Designing a minibinder against a bacterial antibiotic biosynthesis monooxygenase

The target monooxygenase: MIVRTWHGCVPLEHSEGFAKHLERTGVEHSKSIPGNRGALVRREIQGEWAHFFLATYWQDLQSVKAFAGENYHVAVTYPDDEQFGLLSDPYVFQHVVEAISPL

The starting binder: SSEKIERLAEKLKRKLQKYLREEGGDLDENVIETIYKHLKQFLKMGPKLTGESFISFLEDTSIFPKRILARDKKLREFVKKVAEELAREANN

In silico complex, binder last:
């Protein structure tokens, strides 16, 4: 299984709006792709910024490519991201992972 | 103004694209786009633009530019220099 981790931040005034936006875009889009195994969002307030971390889980690299394309190390972006003042990492981290404990 | 912000950020983008063509290194279009977006957001927030203030902003957000600029001191100094040049235009 592959975990794909994205990081971005928005000004605090946009924290709630961006949380909803991320749900409608990165989360729902990733969950719509065959081979997606889940999506988790973490938010952390630091100074004047709300930081967002999206972890998506994938059966294999083919499933990741179906979501992100052949250049799958580049973050997937959405047209309305800029209205929230998003500063995004252009690259994601990917790792092979396995369950240590049964769910 | 929004138009001035876009004009200044586009100038930075063009200078970084020239730097990529002439120097190469770890700079790519994704890094350039990221730095461009950081300048637009910096100018919207209203701090006075200087070479130092923009570099500090890039390094304080703990987003991608920090890890590239820490590894590529030549690029860091180039970005700082361009921001200093743009500051003369922005503040006049």

The site combines strand residues of the target, including His7, Cys9, Trp49 and Phe93, with a loop running through Leu87, Ser88, Asp89, Pro90 and Tyr91. The 92-residue helical binder faces it mainly with helices 2, 3 and 4. Every structure here, and every verdict on binding, is computed rather than measured. Each trial mutates the template, the best design so far.

Trial 1. Lysine goes in place of the binder's Thr34, which rests on the target's Pro90 from helix 2. Predicted binding is weaker. The lysine touches Ser88 as well as Pro90, but a positive charge may sit poorly against the nonpolar proline ring.

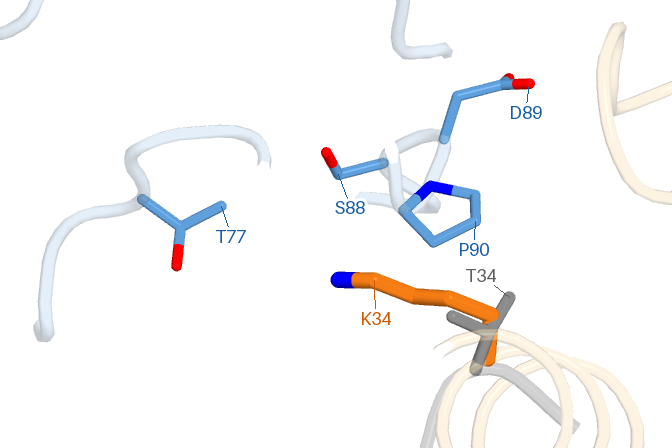
Lysine in place of Thr34 near Ser88 and Pro90, with the old side chain gray, the new one orange and target residues blue. Throughout, dashed lines are the polar contacts of just the one model drawn; a bond that most other predictions lack is treated as absent in the text.

Trial 2. Threonine replaces Gln41, a helix 2 residue lying against the target's Leu87. The mutant is less likely to bind, by the model. Threonine keeps Leu87 and adds Trp49, so lost contacts are no explanation. Its short, branched side chain may suit the helix less well.

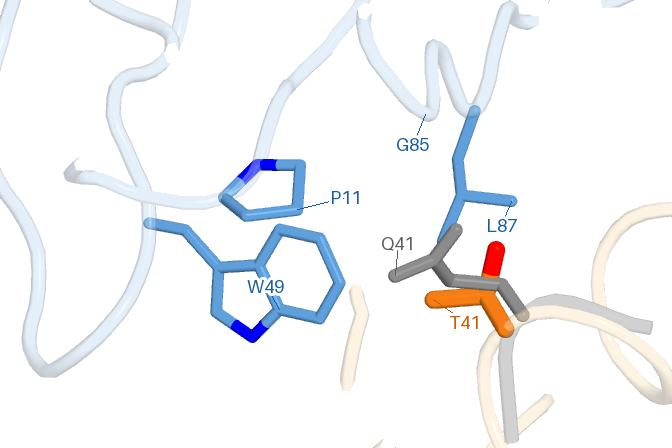
Threonine in place of Gln41, with the target's Trp49, Gly85 and Leu87.

Trial 3. Tyrosine takes the place of Thr34, the binder's contact with Pro90. Predicted binding is about the same, and the template stays. The ring spreads over the target's Ser88, Asp89 and Pro90, which suggests room for bulk but little reward for it.

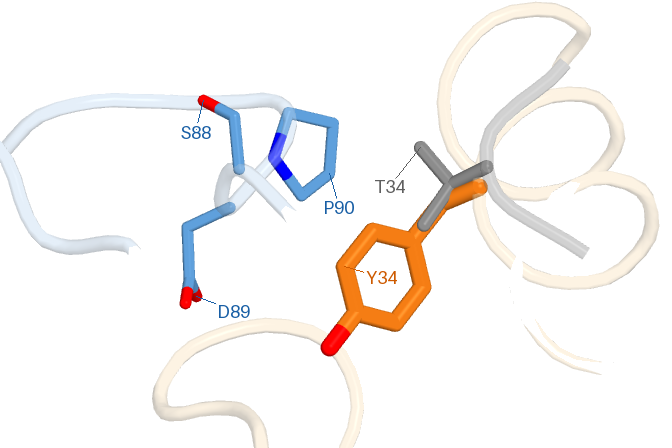
Tyrosine in place of Thr34, beside the target's Ser88, Asp89 and Pro90.

Trial 4. On helix 3, tyrosine replaces Phe57, which lies against the target's Trp49 and Leu87. This is expected to be a weaker binder. Tyrosine holds Trp49 but loses Leu87, and its added hydroxyl may be hard to fit between these hydrophobic side chains.

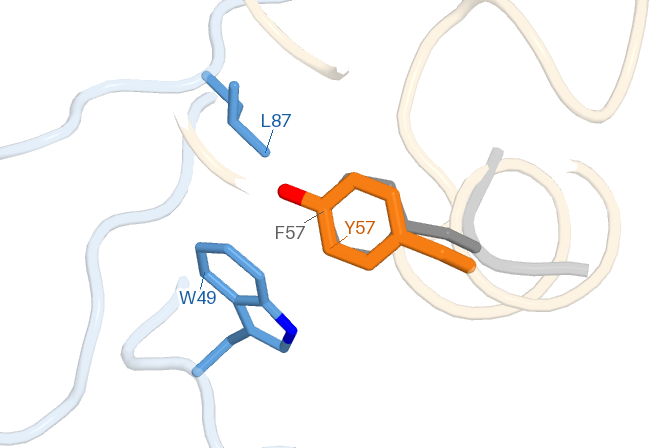
Tyrosine in place of Phe57, with the target's Trp49 and Leu87.

Trial 5. Tryptophan goes in place of Thr34, over the target's Pro90. The model finds binding about as likely as before, so the mutation is not kept. Tryptophan also rests on Pro90. With both aromatics tolerated, lysine's trouble looks more like charge than size.

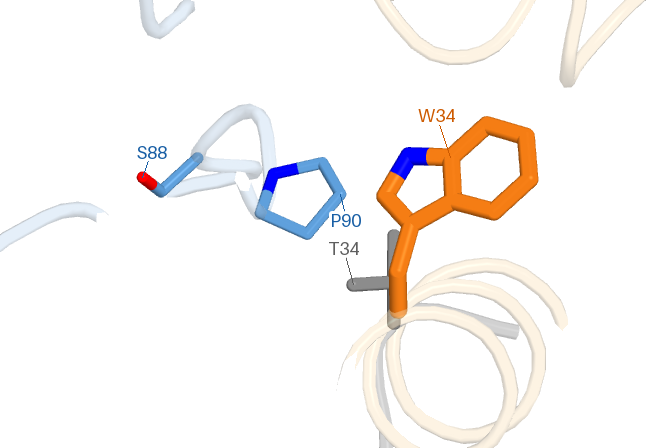
Tryptophan in place of Thr34, near the target's Ser88 and Pro90.

Trial 6. Aspartate replaces Glu33, a helix 2 residue with no lasting target contact. Predicted binding holds level, and the template is unchanged. Aspartate also stays clear of the target and keeps the same charge, which probably explains the indifference.

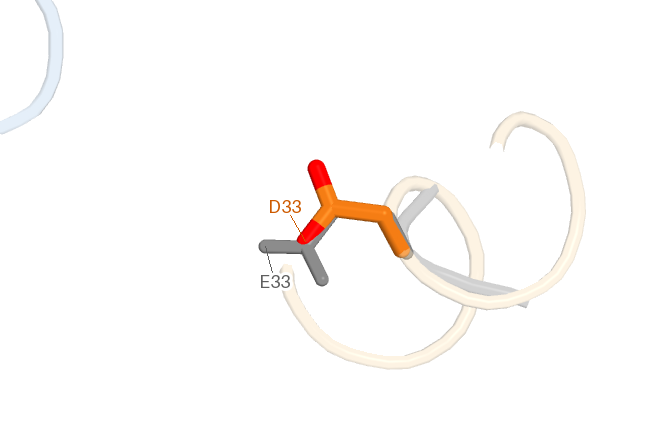
Aspartate in place of Glu33, with no target residue near enough to show.

Trial 7. Serine goes in place of Thr61, which grazes the target's His51 and Leu87 from helix 3. The mutant is expected to bind about as well and is set aside. Serine makes no consistent contact, so threonine's methyl group seems to contribute little in this template.

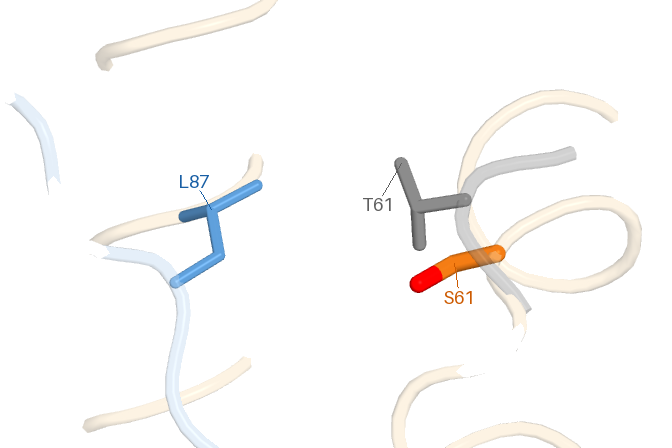
Serine in place of Thr61, near the target's Leu87.

Trial 8. Asparagine replaces Asp28, a binder loop residue hydrogen-bonded to the target's Tyr91. By the model, binding becomes less likely. The hydrogen bond survives, but a neutral amide may be a poorer partner for tyrosine than a charged carboxylate.

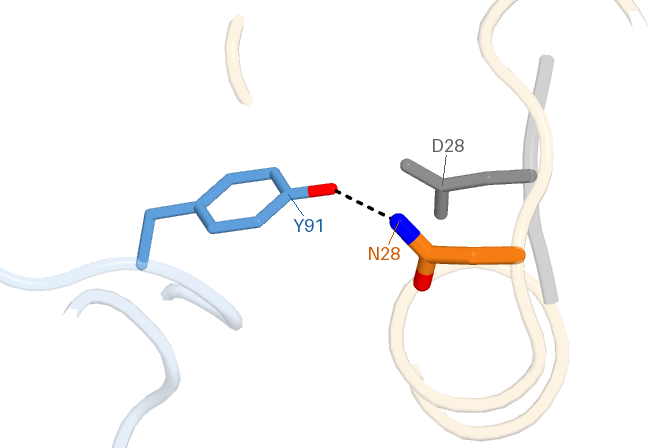
Asparagine in place of Asp28, with the target's Tyr91.

Trial 9. Glycine goes in place of Pro47, in a binder loop with no steady hold on the target. Predicted binding is stronger, and this design becomes the template. Glycine makes no lasting contact either, but others shift. The binder's Gln41 reaches Gly85, Lys44 forms a salt bridge with Glu82, and Ile63 meets Leu87, while Phe64 slips off Asp89, Pro90 and Tyr91. A more flexible loop may let the helices settle differently.

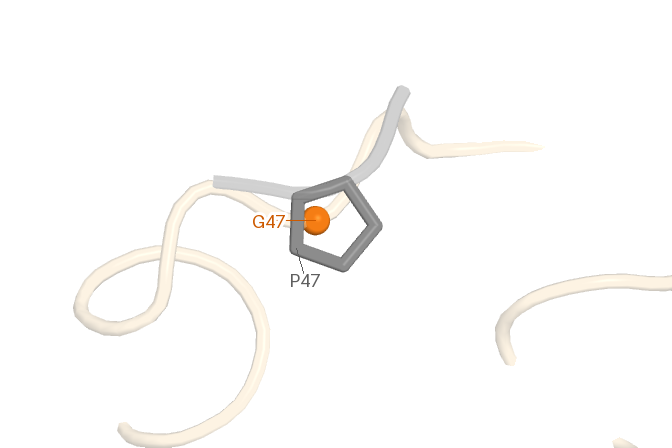
Glycine in place of Pro47, with no target residue close enough to draw.

Trial 10. Glutamine replaces His38, which presses on the target's Leu87 from helix 2. This is expected to be a much weaker binder. Glutamine still touches Leu87, but the binder's Ile63 no longer does, and the Lys44 salt bridge goes. Histidine's flat ring may cover the leucine in a way a flexible amide cannot.

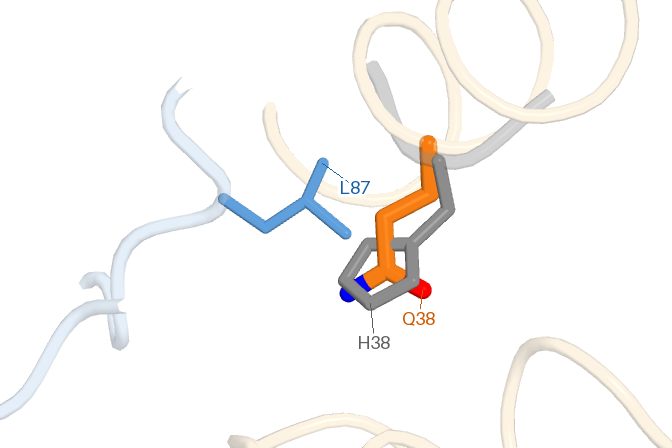
Glutamine in place of His38, against the target's Leu87.

Trial 11. Threonine again goes in place of Gln41, which now touches the target's Gly85 as well as Leu87. Predicted binding is far weaker. Threonine trades Gly85 for Trp49, and the binder's Lys44 parts from Glu82. Glutamine's reach may matter more in this template.

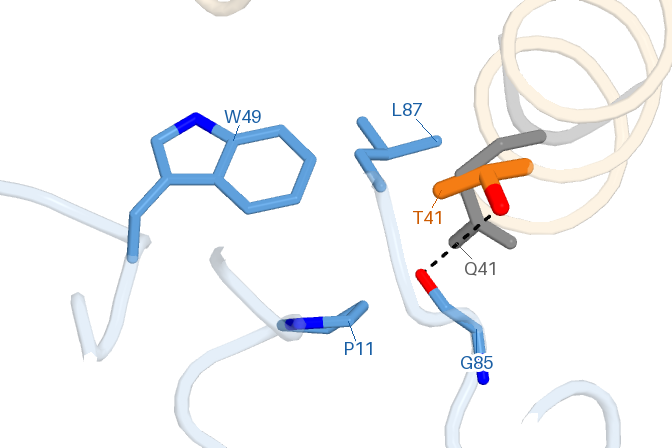
Threonine in place of Gln41, with the target's Pro11, Trp49, Gly85 and Leu87.

Trial 12. Serine replaces Asp28, which both hydrogen-bonds to the target's Tyr91 and leans on it. The model rates this design less likely to bind. Serine keeps the hydrogen bond without the packing, and the binder's Asn30 loses its own hydrogen bond to Tyr91. Again, a neutral partner seems insufficient.

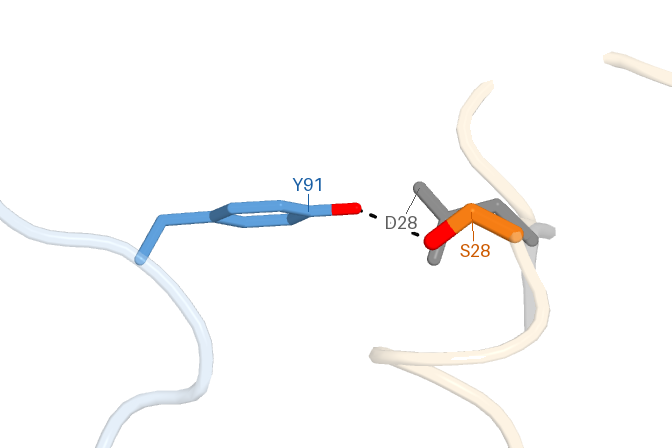
Serine in place of Asp28, beside the target's Tyr91.

Trial 13. Asparagine goes in place of Phe57, the ring against the target's Trp49 and Leu87. Predicted binding is essentially unchanged, and phenylalanine stays. Asparagine only brushes Trp49, but the binder's Gln41 picks up that residue, and Ile63 gains Phe93 and a backbone hydrogen bond to Asp89. These may compensate. Tyrosine's earlier cost may therefore reflect crowding more than polarity or the loss of Leu87.

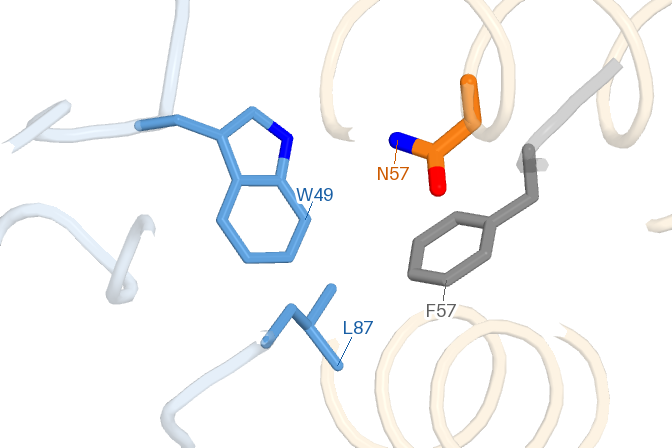
Asparagine in place of Phe57, with the target's Trp49 and Leu87.

Trial 14. Valine replaces Asp28, the hydrogen-bonding partner of the target's Tyr91. A weaker binder is expected. Valine's side chain cannot hydrogen-bond and hardly reaches the tyrosine. Every substitution tried here removes the negative charge, making that the likeliest common cause.

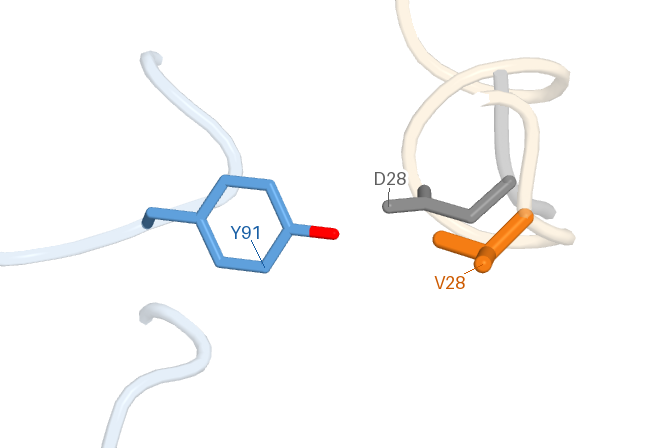
Valine in place of Asp28, near the target's Tyr91.

Trial 15. On helix 4, asparagine goes in place of Phe64, which has had no stable target contact since the glycine mutation. The mutant is more likely to bind, by the model, and becomes the template. Asn64 rests on Pro90 and makes a backbone hydrogen bond to Asp89. Its neighbor Ile63 gains such a bond too and meets Phe93, while leaving Gly8 and Cys9. Removing an idle, bulky ring probably lets the binder's backbone fit the target loop more closely.

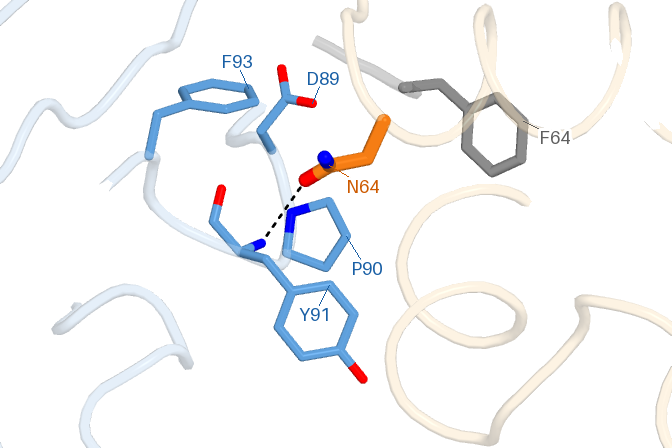
Asparagine in place of Phe64, with the old binder laid onto the new pose, beside the target's Asp89, Pro90, Tyr91 and Phe93.

Trial 16. Aspartate replaces Glu84 on helix 5, which has no regular contact with the target. Predicted binding stays much the same, and so does the template. The shorter acid also sits off the interface, where little effect would be expected.

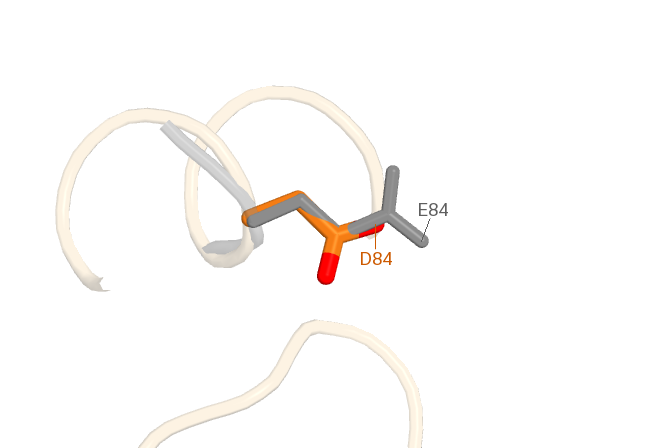
Aspartate in place of Glu84, with no target residue in drawing range.

Trial 17. Valine goes in place of Ser62, a binder loop residue that skims the target's His7 and Asp89. By the model, binding is far less likely. Valine lightly touches Asp89 and Pro90, and the binder's Asn64 comes off Pro90. These small shifts hardly explain so large a drop, though a branched side chain may strain the turn into helix 4.

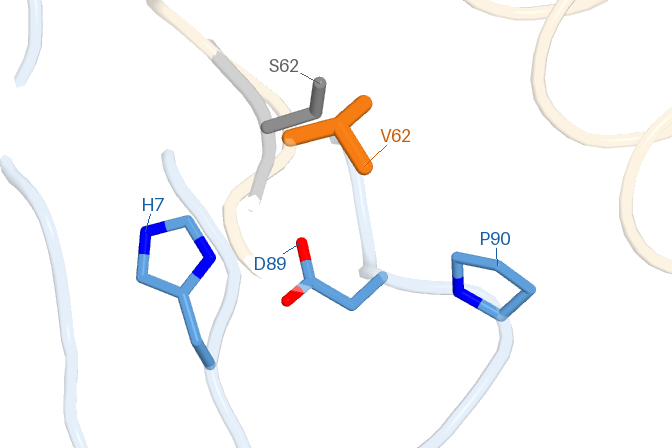
Valine in place of Ser62, near the target's His7, Asp89 and Pro90.

Trial 18. Asparagine replaces Gln41, which spans the target's Gly85 and Leu87. Predicted binding weakens. Asparagine keeps the amide but, one carbon shorter, reaches only Leu87. Together with the threonine results, this suggests that length matters here.

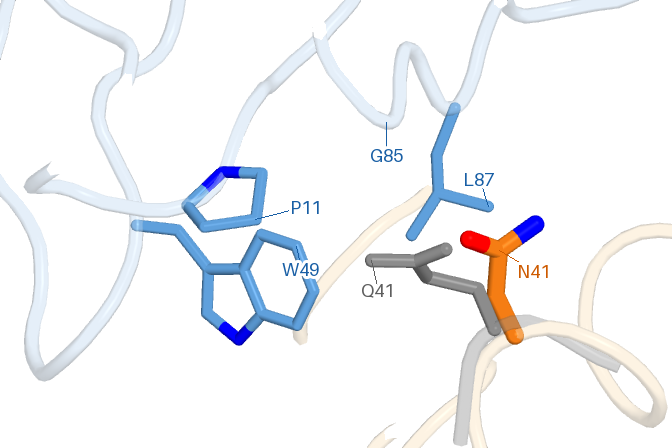
Asparagine in place of Gln41, with the target's Trp49, Gly85 and Leu87.

Trial 19. Isoleucine goes in place of Val79, a helix 5 residue that does not engage the target. The design is expected to bind about equally well and is not adopted. Isoleucine makes no steady contact either, and the binder seems to absorb the extra carbon.

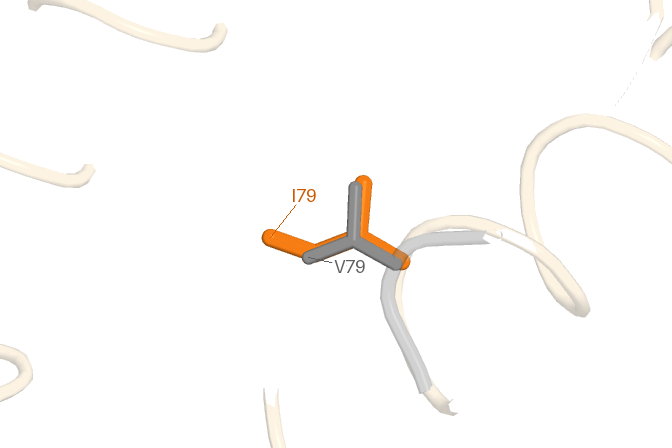
Isoleucine in place of Val79, with no target residue nearby to draw.

The best design comes from trial 15, with glycine in place of Pro47 and asparagine in place of Phe64. It is expected to be a far stronger binder than the starting design, and its interface is modelled with confidence.

Its sequence: SSEKIERLAEKLKRKLQKYLREEGGDLDENVIETIYKHLKQFLKMGGKLTGESFISFLEDTSINPKRILARDKKLREFVKKVAEELAREANN

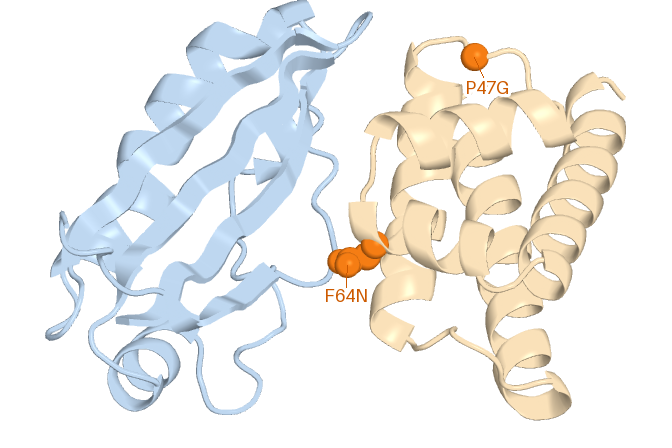
The final complex, with the target pale blue, the binder pale orange and the mutated side chains as orange spheres.

The predictions favor a binder that follows the target's loop from Gly85 to Tyr91. They prefer aspartate at binder position 28, joining Asn30 in hydrogen-bonding to Tyr91, histidine at 38 against Leu87, and a long glutamine at 41 spanning Gly85 and Leu87. Position 34, over Pro90, accepts threonine or an aromatic ring. The binder's Met45, Phe57 and Thr61 cover Trp49, although asparagine at 57 and serine at 61 were tolerated in earlier templates.

The predictions also favor glycine at 47, a small serine at 62 and asparagine at 64. In that arrangement, positions 63 and 64 make backbone hydrogen bonds to the target's Asp89, while Ile63 nestles against His7, Phe53 and Phe93. They argue against a neutral residue at 28, lysine at 34, glutamine at 38, shorter side chains at 41, tyrosine at 57 and valine at 62. Conservative swaps away from the interface make little predicted difference.